# An antibody against a staphylococcal HMA domain-containing protein

The starting design is an antibody Fv that sits across a helix and the neighbouring strands of an HMA domain-containing protein from Staphylococcus. Heavy CDR-H2 meets the end of the helix, heavy CDR-H3 runs along a strand, and light CDR-L1 touches the sheet.

Target sequence: MNFSEIRISELNTEEQANSLQHRLEKMIGVDEVIVELNDQLVKISFETPTNLNSIEKEIYDDGYKVLG

Starting design: VH: EVQLVQSGAEVKKPGASVKVSCKASGYDISIDWTHWVRQAPGQGLEWIGGIRTDIGKKKYRQKFQGRVTMTADTSTSTVYMELSSLRSEDTAVYYCARLYNFWRNGKQVKVIDVWGQGTLVTVSS VL: DVQVTQSPSSLSASVGDRVTITCRSSQSLESSPGIYALSWYLHKPGKAPQLLIYENTNLASGVPDRFSGSGSGTDFTLTISSLQPEDFATYYCMQNLNGSLTFGQGTKVEIK

Co-folded model of the target and the binder:
Amino acid sequence: MNFSEIRISELNTEEQANSLQHRLEKMIGVDEVIVELNDQLVKISFETPTNLNSIEKEIYDDGYKVLG
Amino acid sequence: EVQLVQSGAEVKKPGASVKVSCKASGYDISIDWTHWVRQAPGQGLEWIGGIRTDIGKKKYRQKFQGRVTMTADTSTSTVYMELSSLRSEDTAVYYCARLYNFWRNGKQVKVIDVWGQGTLVTVSS
Amino acid sequence: DVQVTQSPSSLSASVGDRVTITCRSSQSLESSPGIYALSWYLHKPGKAPQLLIYENTNLASGVPDRFSGSGSGTDFTLTISSLQPEDFATYYCMQNLNGSLTFGQGTKVEIK
Repeated sequence: MNFSEIRISELNTEEQANSLQHRLEKMIGVDEVIVELNDQLVKISFETPTNLNSIEKEIYDDGYKVLG
Repeated sequence: EVQLVQSGAEVKKPGASVKVSCKASGYDISIDWTHWVRQAPGQGLEWIGGIRTDIGKKKYRQKFQGRVTMTADTSTSTVYMELSSLRSEDTAVYYCARLYNFWRNGKQVKVIDVWGQGTLVTVSS
Repeated sequence: DVQVTQSPSSLSASVGDRVTITCRSSQSLESSPGIYALSWYLHKPGKAPQLLIYENTNLASGVPDRFSGSGSGTDFTLTISSLQPEDFATYYCMQNLNGSLTFGQGTKVEIK
């Protein structure tokens, strides 16, 4: 089980956070997703086949950018 | 009002299976996890697993992997837990419970807030 | 799996006493800065468990303010400031940090 905290841009509403969370929660291998709207932060636990690259791709595909 | 109503008590012999139902009202069961927890006589609360249908996911505690199956029928707002190869130590009250997810001060909160009334399953020879 | 252990296993107390129950986890339960994925439940025979405290410090709806939660990291405490007759029950802490649930073994609060 792997864990990552990913800061992203332009996450401003609860509706956006719910949508992104749902998108990530559907990924095979994702265990838990926590979105902190005030900090624009995604906390995610995951295992194979999901990896950090696939998570970041889903975030970009949903219209957000990962901040370093 | 949010409510979980479970099926009635069951008496089973060792080696049989039991299927307990949990009917939800007042909310959409597909969007929240429904968890199952049991309490054997003289013992504490023990998590069995959970199901959430909108994301197509189930979780089972390792101890029950291979013996437990959770399913849902969203048209009847009902979740089922089936436990197979019953043993006497599976005698317990089985509860279903909702893991509710809501926002508070910009943060998500996840809490088990509603429980079913419990279903006694007795396994005896 | 994240383990949680309660102390004591049981205690005897009188109405009006201050009661404390501790819960220790095998790893930090911090889900956000200052926010812990720990809940407290009350359970009486023949009834469903009742939520008392969520995220360590928040009272659930309808729970009297004699109940409070405190602690951080791996060490958590449920306090009942003045025990009432309806408070004799078994208490459980529960963690849900990563979506799997773990209950403590329970603390039975009995009338002295």

Residues are numbered sequentially along each chain. All structures and outcomes here are computed, so they are plausible predictions that no experiment has checked.

## Lysines of the heavy loops

Q: Heavy Lys57 hydrogen-bonds to the target backbone at Glu25, Met27 and Val30. What happens with tyrosine in its place?

A: Predicted binding is far weaker, so the start remains the working design. No reliable pose emerges, but a bulky ring probably cannot replace an amine nestled among backbone carbonyls.

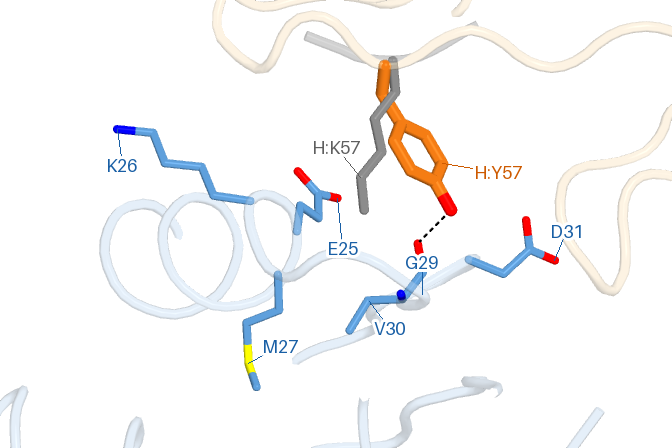
Tyrosine (orange) in place of heavy Lys57 (gray), with target residues including Glu25, Met27 and Val30 (blue). The close-ups each come from a single predicted structure, whose polar contacts are dashed; some don't hold up in repeat predictions, and the text doesn't count them.

Q: What about valine in place of heavy Lys57, plus threonine in place of heavy Lys110, which bonds to target Glu32 and the Val33 backbone?

A: This pair is predicted to bind far worse, again without a dependable pose. Both side chains lose reach and charge, though their effects cannot be separated.

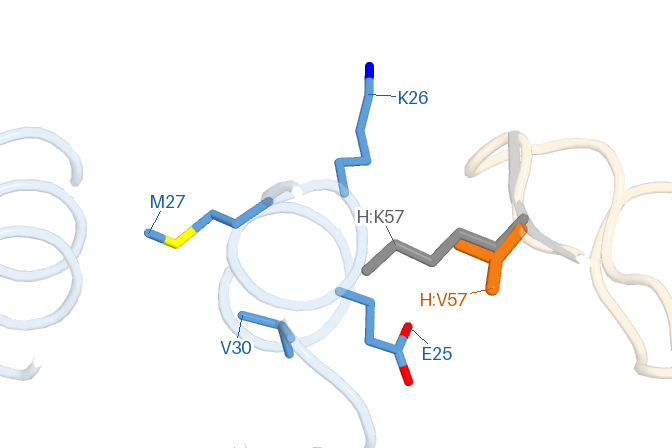
Valine in place of heavy Lys57, overlaid on the earlier pose beside target Glu25, Met27 and Val30.

Q: Heavy Lys107 forms a salt bridge with target Glu36, while light Leu101 has no lasting contact. What if they become arginine and lysine, respectively?

A: The modelled interaction gets much stronger, and both mutations enter the working design. Heavy Arg107 rests against target Glu36 and pairs with both it and Asp39, while light Lys101 finds no steady partner. Heavy Gln108 gains bonds to the target's Val35 backbone, and heavy Lys110 reaches target Glu25. Arginine's broad charged group may help, but this step isolates neither mutation.

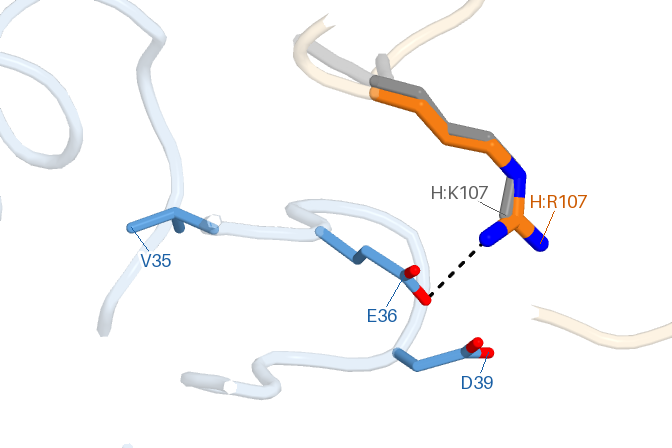
Arginine in place of heavy Lys107, with target Val35, Glu36 and Asp39.

## CDR-L3 and CDR-H2

Q: Light Leu97 has no regular contact with the target. What does tyrosine do there?

A: It is predicted to be neutral and is not kept. Tyrosine also finds no partner, presumably lying too far away.

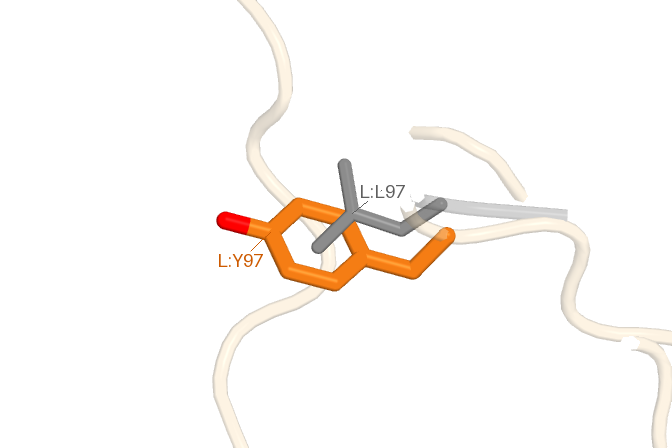
Tyrosine in place of light Leu97, with no target residue close enough to show.

Q: Heavy Asp54 hydrogen-bonds to target His22. How does glycine fare in its place?

A: It is predicted to bind more weakly, so aspartate stays. Glycine only grazes the histidine, and the lost bond or a looser loop could be responsible.

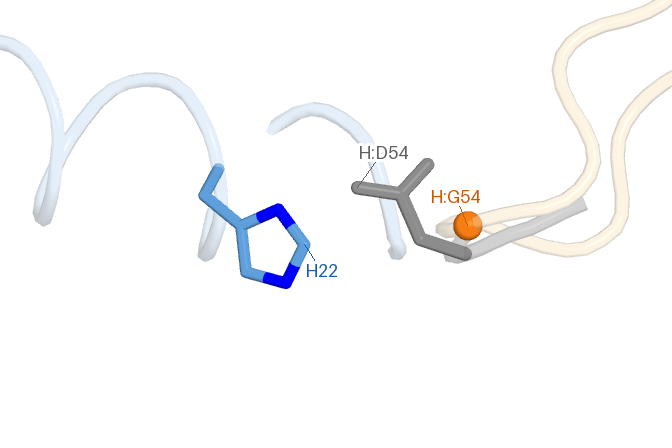
Glycine in place of heavy Asp54, with target His22.

Q: What follows from phenylalanine in place of light Asn98, which lies against target Phe3?

A: The variant is predicted to bind more tightly and becomes the working design. The ring touches target Phe3, Glu32 and Ser45, probably covering the sheet more fully. Heavy Lys59 gains bonds to target Glu32 and the Asp31 backbone.

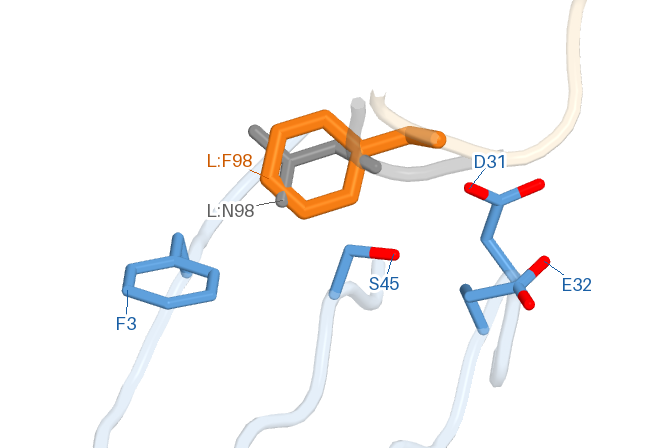
Phenylalanine in place of light Asn98, with target Phe3, Asp31, Glu32 and Ser45.

## Backbone bonds and salt bridges

Q: Heavy Asn105 bonds through its backbone to target Asn38. What does serine change?

A: Predicted binding is about the same, and asparagine stays. The bond survives, probably because serine supports the same backbone shape.

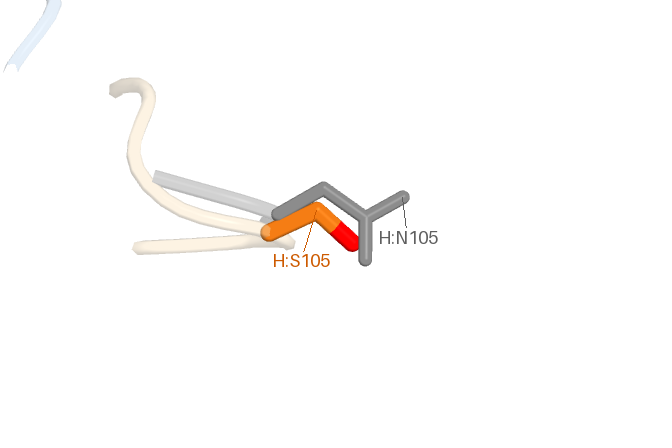
Serine in place of heavy Asn105, with no target residue close enough to show.

Q: Heavy Arg52 pairs with target Glu25. How does lysine compare?

A: The mutation is predicted to be neutral and is set aside. The salt bridge persists, suggesting that either positive group serves, although heavy Asp54 loses its bond to target His22.

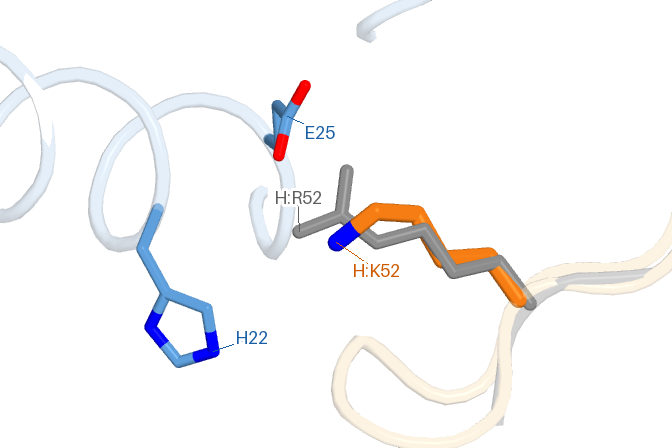
Lysine in place of heavy Arg52, with target His22 and Glu25.

Q: And glycine in place of light Ser31, whose backbone bonds to target Lys43?

A: The modelled interaction is essentially unchanged, so serine remains. Glycine makes the same bond, which apparently needs no side chain.

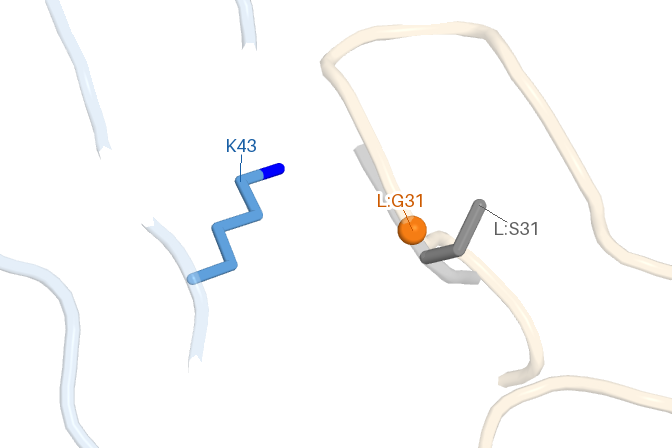
Glycine in place of light Ser31, with target Lys43.

Q: Heavy Lys59 now forms salt bridges with target Asp31 and Glu32. What happens with glutamate there?

A: It is predicted to be deleterious and is dropped. Glutamate puts a negative charge beside target Asp31, likely turning attraction into repulsion.

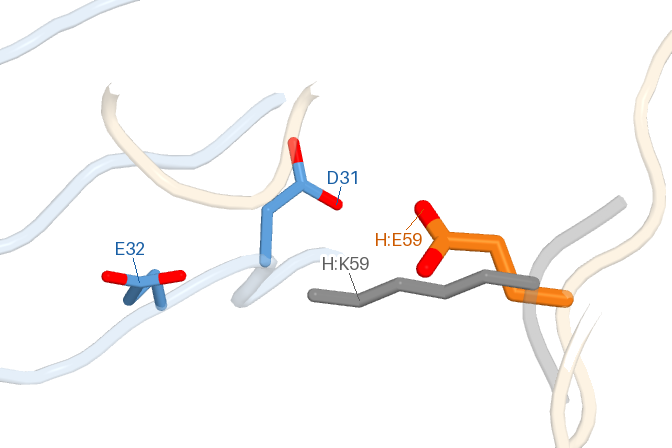
Glutamate in place of heavy Lys59, with target Asp31 and Glu32.

## CDR-H3 and its neighbours

Q: Heavy Gln108 bonds to target Gln21 and the Val35 backbone, and heavy Asn105 to target Asn38. What about tyrosine in place of Gln108, with glutamine in place of Asn105?

A: Predicted binding is much weaker, and neither is kept. Heavy Tyr108 engages target Asn18 instead, heavy Gln105 scarcely reaches target Asn38, and heavy Lys59 loses contacts. The loop's pairing with the strand seems disturbed, though either mutation could be the cause.

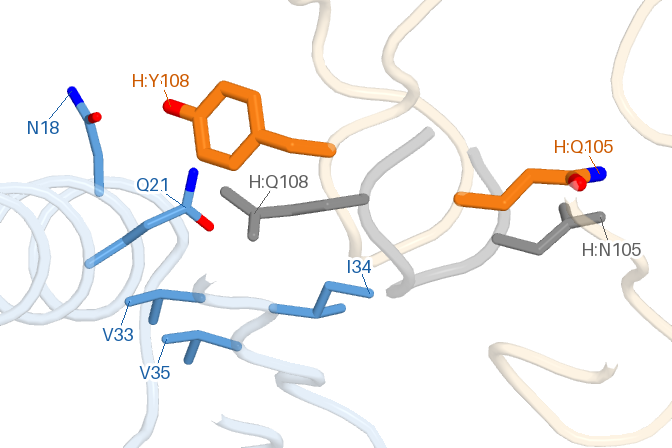
Tyrosine in place of heavy Gln108 and glutamine in place of heavy Asn105, with target Asn18, Gln21 and Val35.

Q: Heavy Trp103 lies against target Glu14, Ala17, Asn18, Val35 and Leu37. What if leucine takes its place, while histidine replaces heavy Arg52, the partner of target Glu25?

A: The pair is predicted to bind worse and is left behind. Heavy Leu103 touches only target Glu14, and heavy His52 makes no lasting contact. Reduced packing and the missing salt bridge may both contribute.

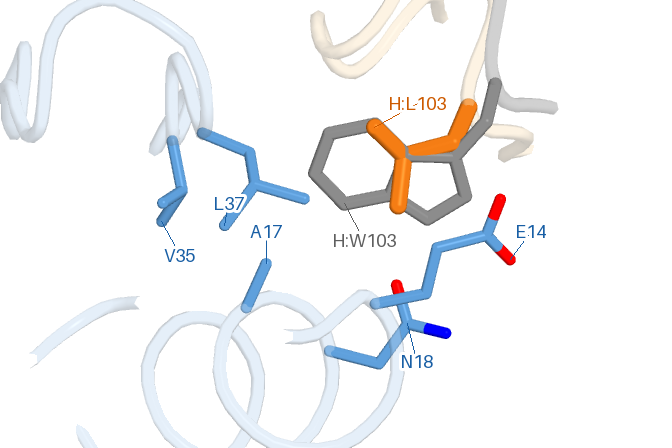
Leucine in place of heavy Trp103, with target Glu14, Ala17, Asn18, Val35 and Leu37.

Q: Heavy Lys110 bridges target Glu25 and Glu32, and the backbone of light Gly99 bonds to target Asp31. What if they become phenylalanine and leucine, respectively?

A: The modelled interaction gets far weaker, so the working design stands. Light Leu99 keeps the backbone bond, while heavy Phe110 trades its polar contacts for packing against target Ile34. Lost charge is a plausible cause, but leucine may also strain its loop.

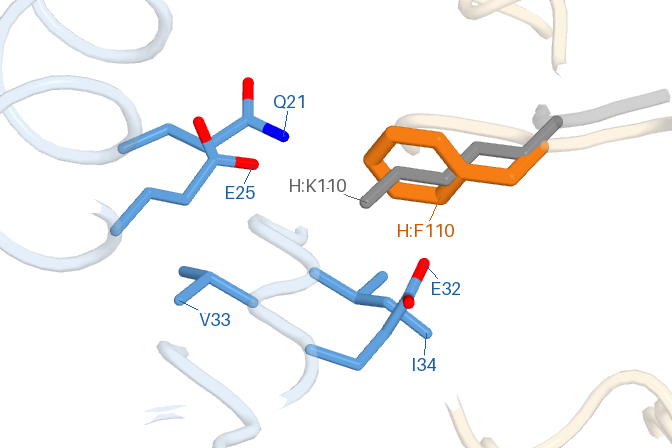
Phenylalanine in place of heavy Lys110, with target Glu25, Glu32, Val33 and Ile34.

Q: Return to heavy Trp103, which spans the target's helix and strand. What does arginine alone do there?

A: It is predicted to be neutral, and tryptophan stays. Arginine lies along target Glu14, Ala17 and Asn18, forms a salt bridge with Glu14 and bonds to the Val35 backbone. These polar contacts may offset the lost hydrophobic packing.

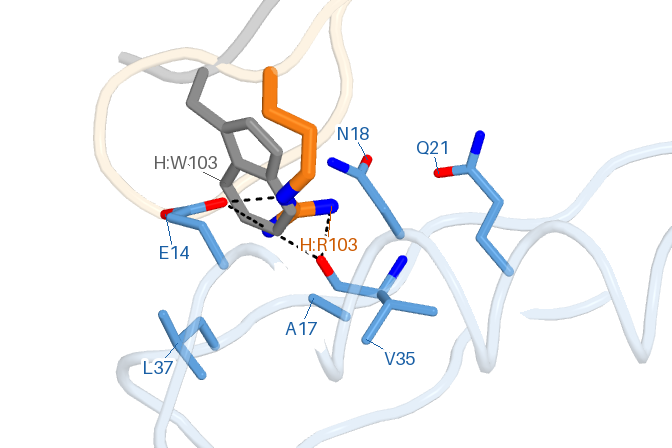
Arginine in place of heavy Trp103, with target Glu14, Ala17, Asn18 and Val35.

Q: Heavy Leu99 makes no sustained contact with the target. What does tyrosine do in its place?

A: It is predicted to bind better and joins the working design. Tyrosine rests against target Glu32 and hydrogen-bonds to it, probably thanks to its longer reach and hydroxyl group. Heavy Lys59 gives up that glutamate, while heavy Asn101 and Gln108 gain bonds to target Gln21 and Asn18, respectively.

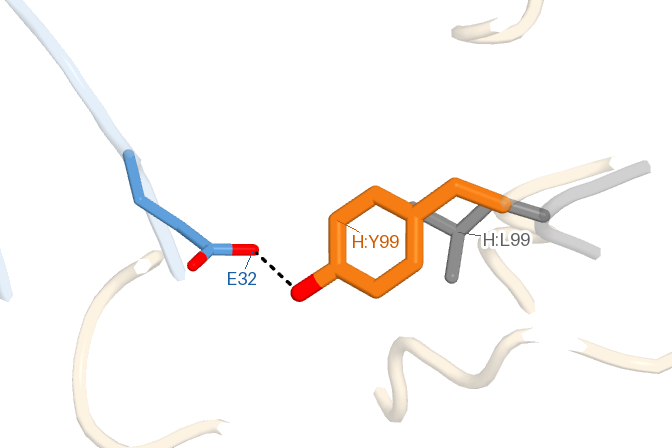
Tyrosine in place of heavy Leu99, with target Glu32.

## The whole interface

The best design overall carries heavy Tyr99 and Arg107 with light Phe98 and Lys101, and is predicted to bind far more tightly than the start.

Final design: VH: EVQLVQSGAEVKKPGASVKVSCKASGYDISIDWTHWVRQAPGQGLEWIGGIRTDIGKKKYRQKFQGRVTMTADTSTSTVYMELSSLRSEDTAVYYCARYYNFWRNGRQVKVIDVWGQGTLVTVSS VL: DVQVTQSPSSLSASVGDRVTITCRSSQSLESSPGIYALSWYLHKPGKAPQLLIYENTNLASGVPDRFSGSGSGTDFTLTISSLQPEDFATYYCMQNLFGSKTFGQGTKVEIK

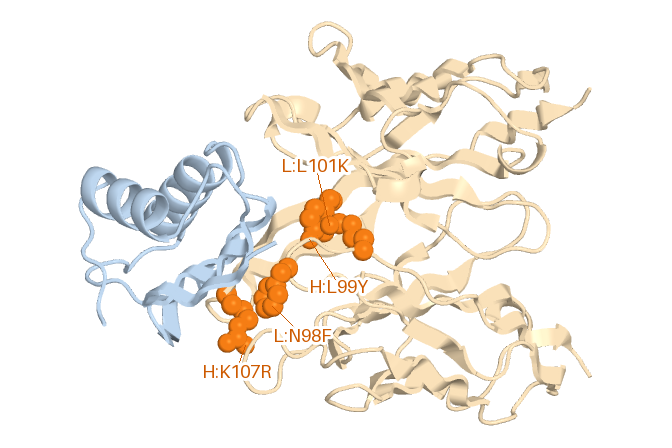
The final complex, with the target pale blue, the binder pale orange and side chains that differ from the start as orange spheres.

The predictions favor positive side chains facing the target's Glu25, Asp31 and Glu32: lysine at heavy 59 and 110, and arginine or lysine at heavy 52. They also favor heavy Lys57 against the backbone at the helix end. Heavy Arg107 appears to suit target Glu36, although it is tested only alongside light Lys101 and its salt bridges are absent from the final model.

Aromatic rings are favored at light 98 and heavy 99, where they reach the sheet. Heavy 103 accepts a large side chain, either tryptophan or arginine, and heavy Gln108 pairs with the target's strand. Light 31 and heavy 105 bond through their backbones and tolerate smaller residues.

The predictions argue against tyrosine at heavy 57, negative charge at heavy 59, glycine at heavy 54, and combinations that remove the charge at heavy 52 or 110 or disturb the backbone pairing of CDR-H3.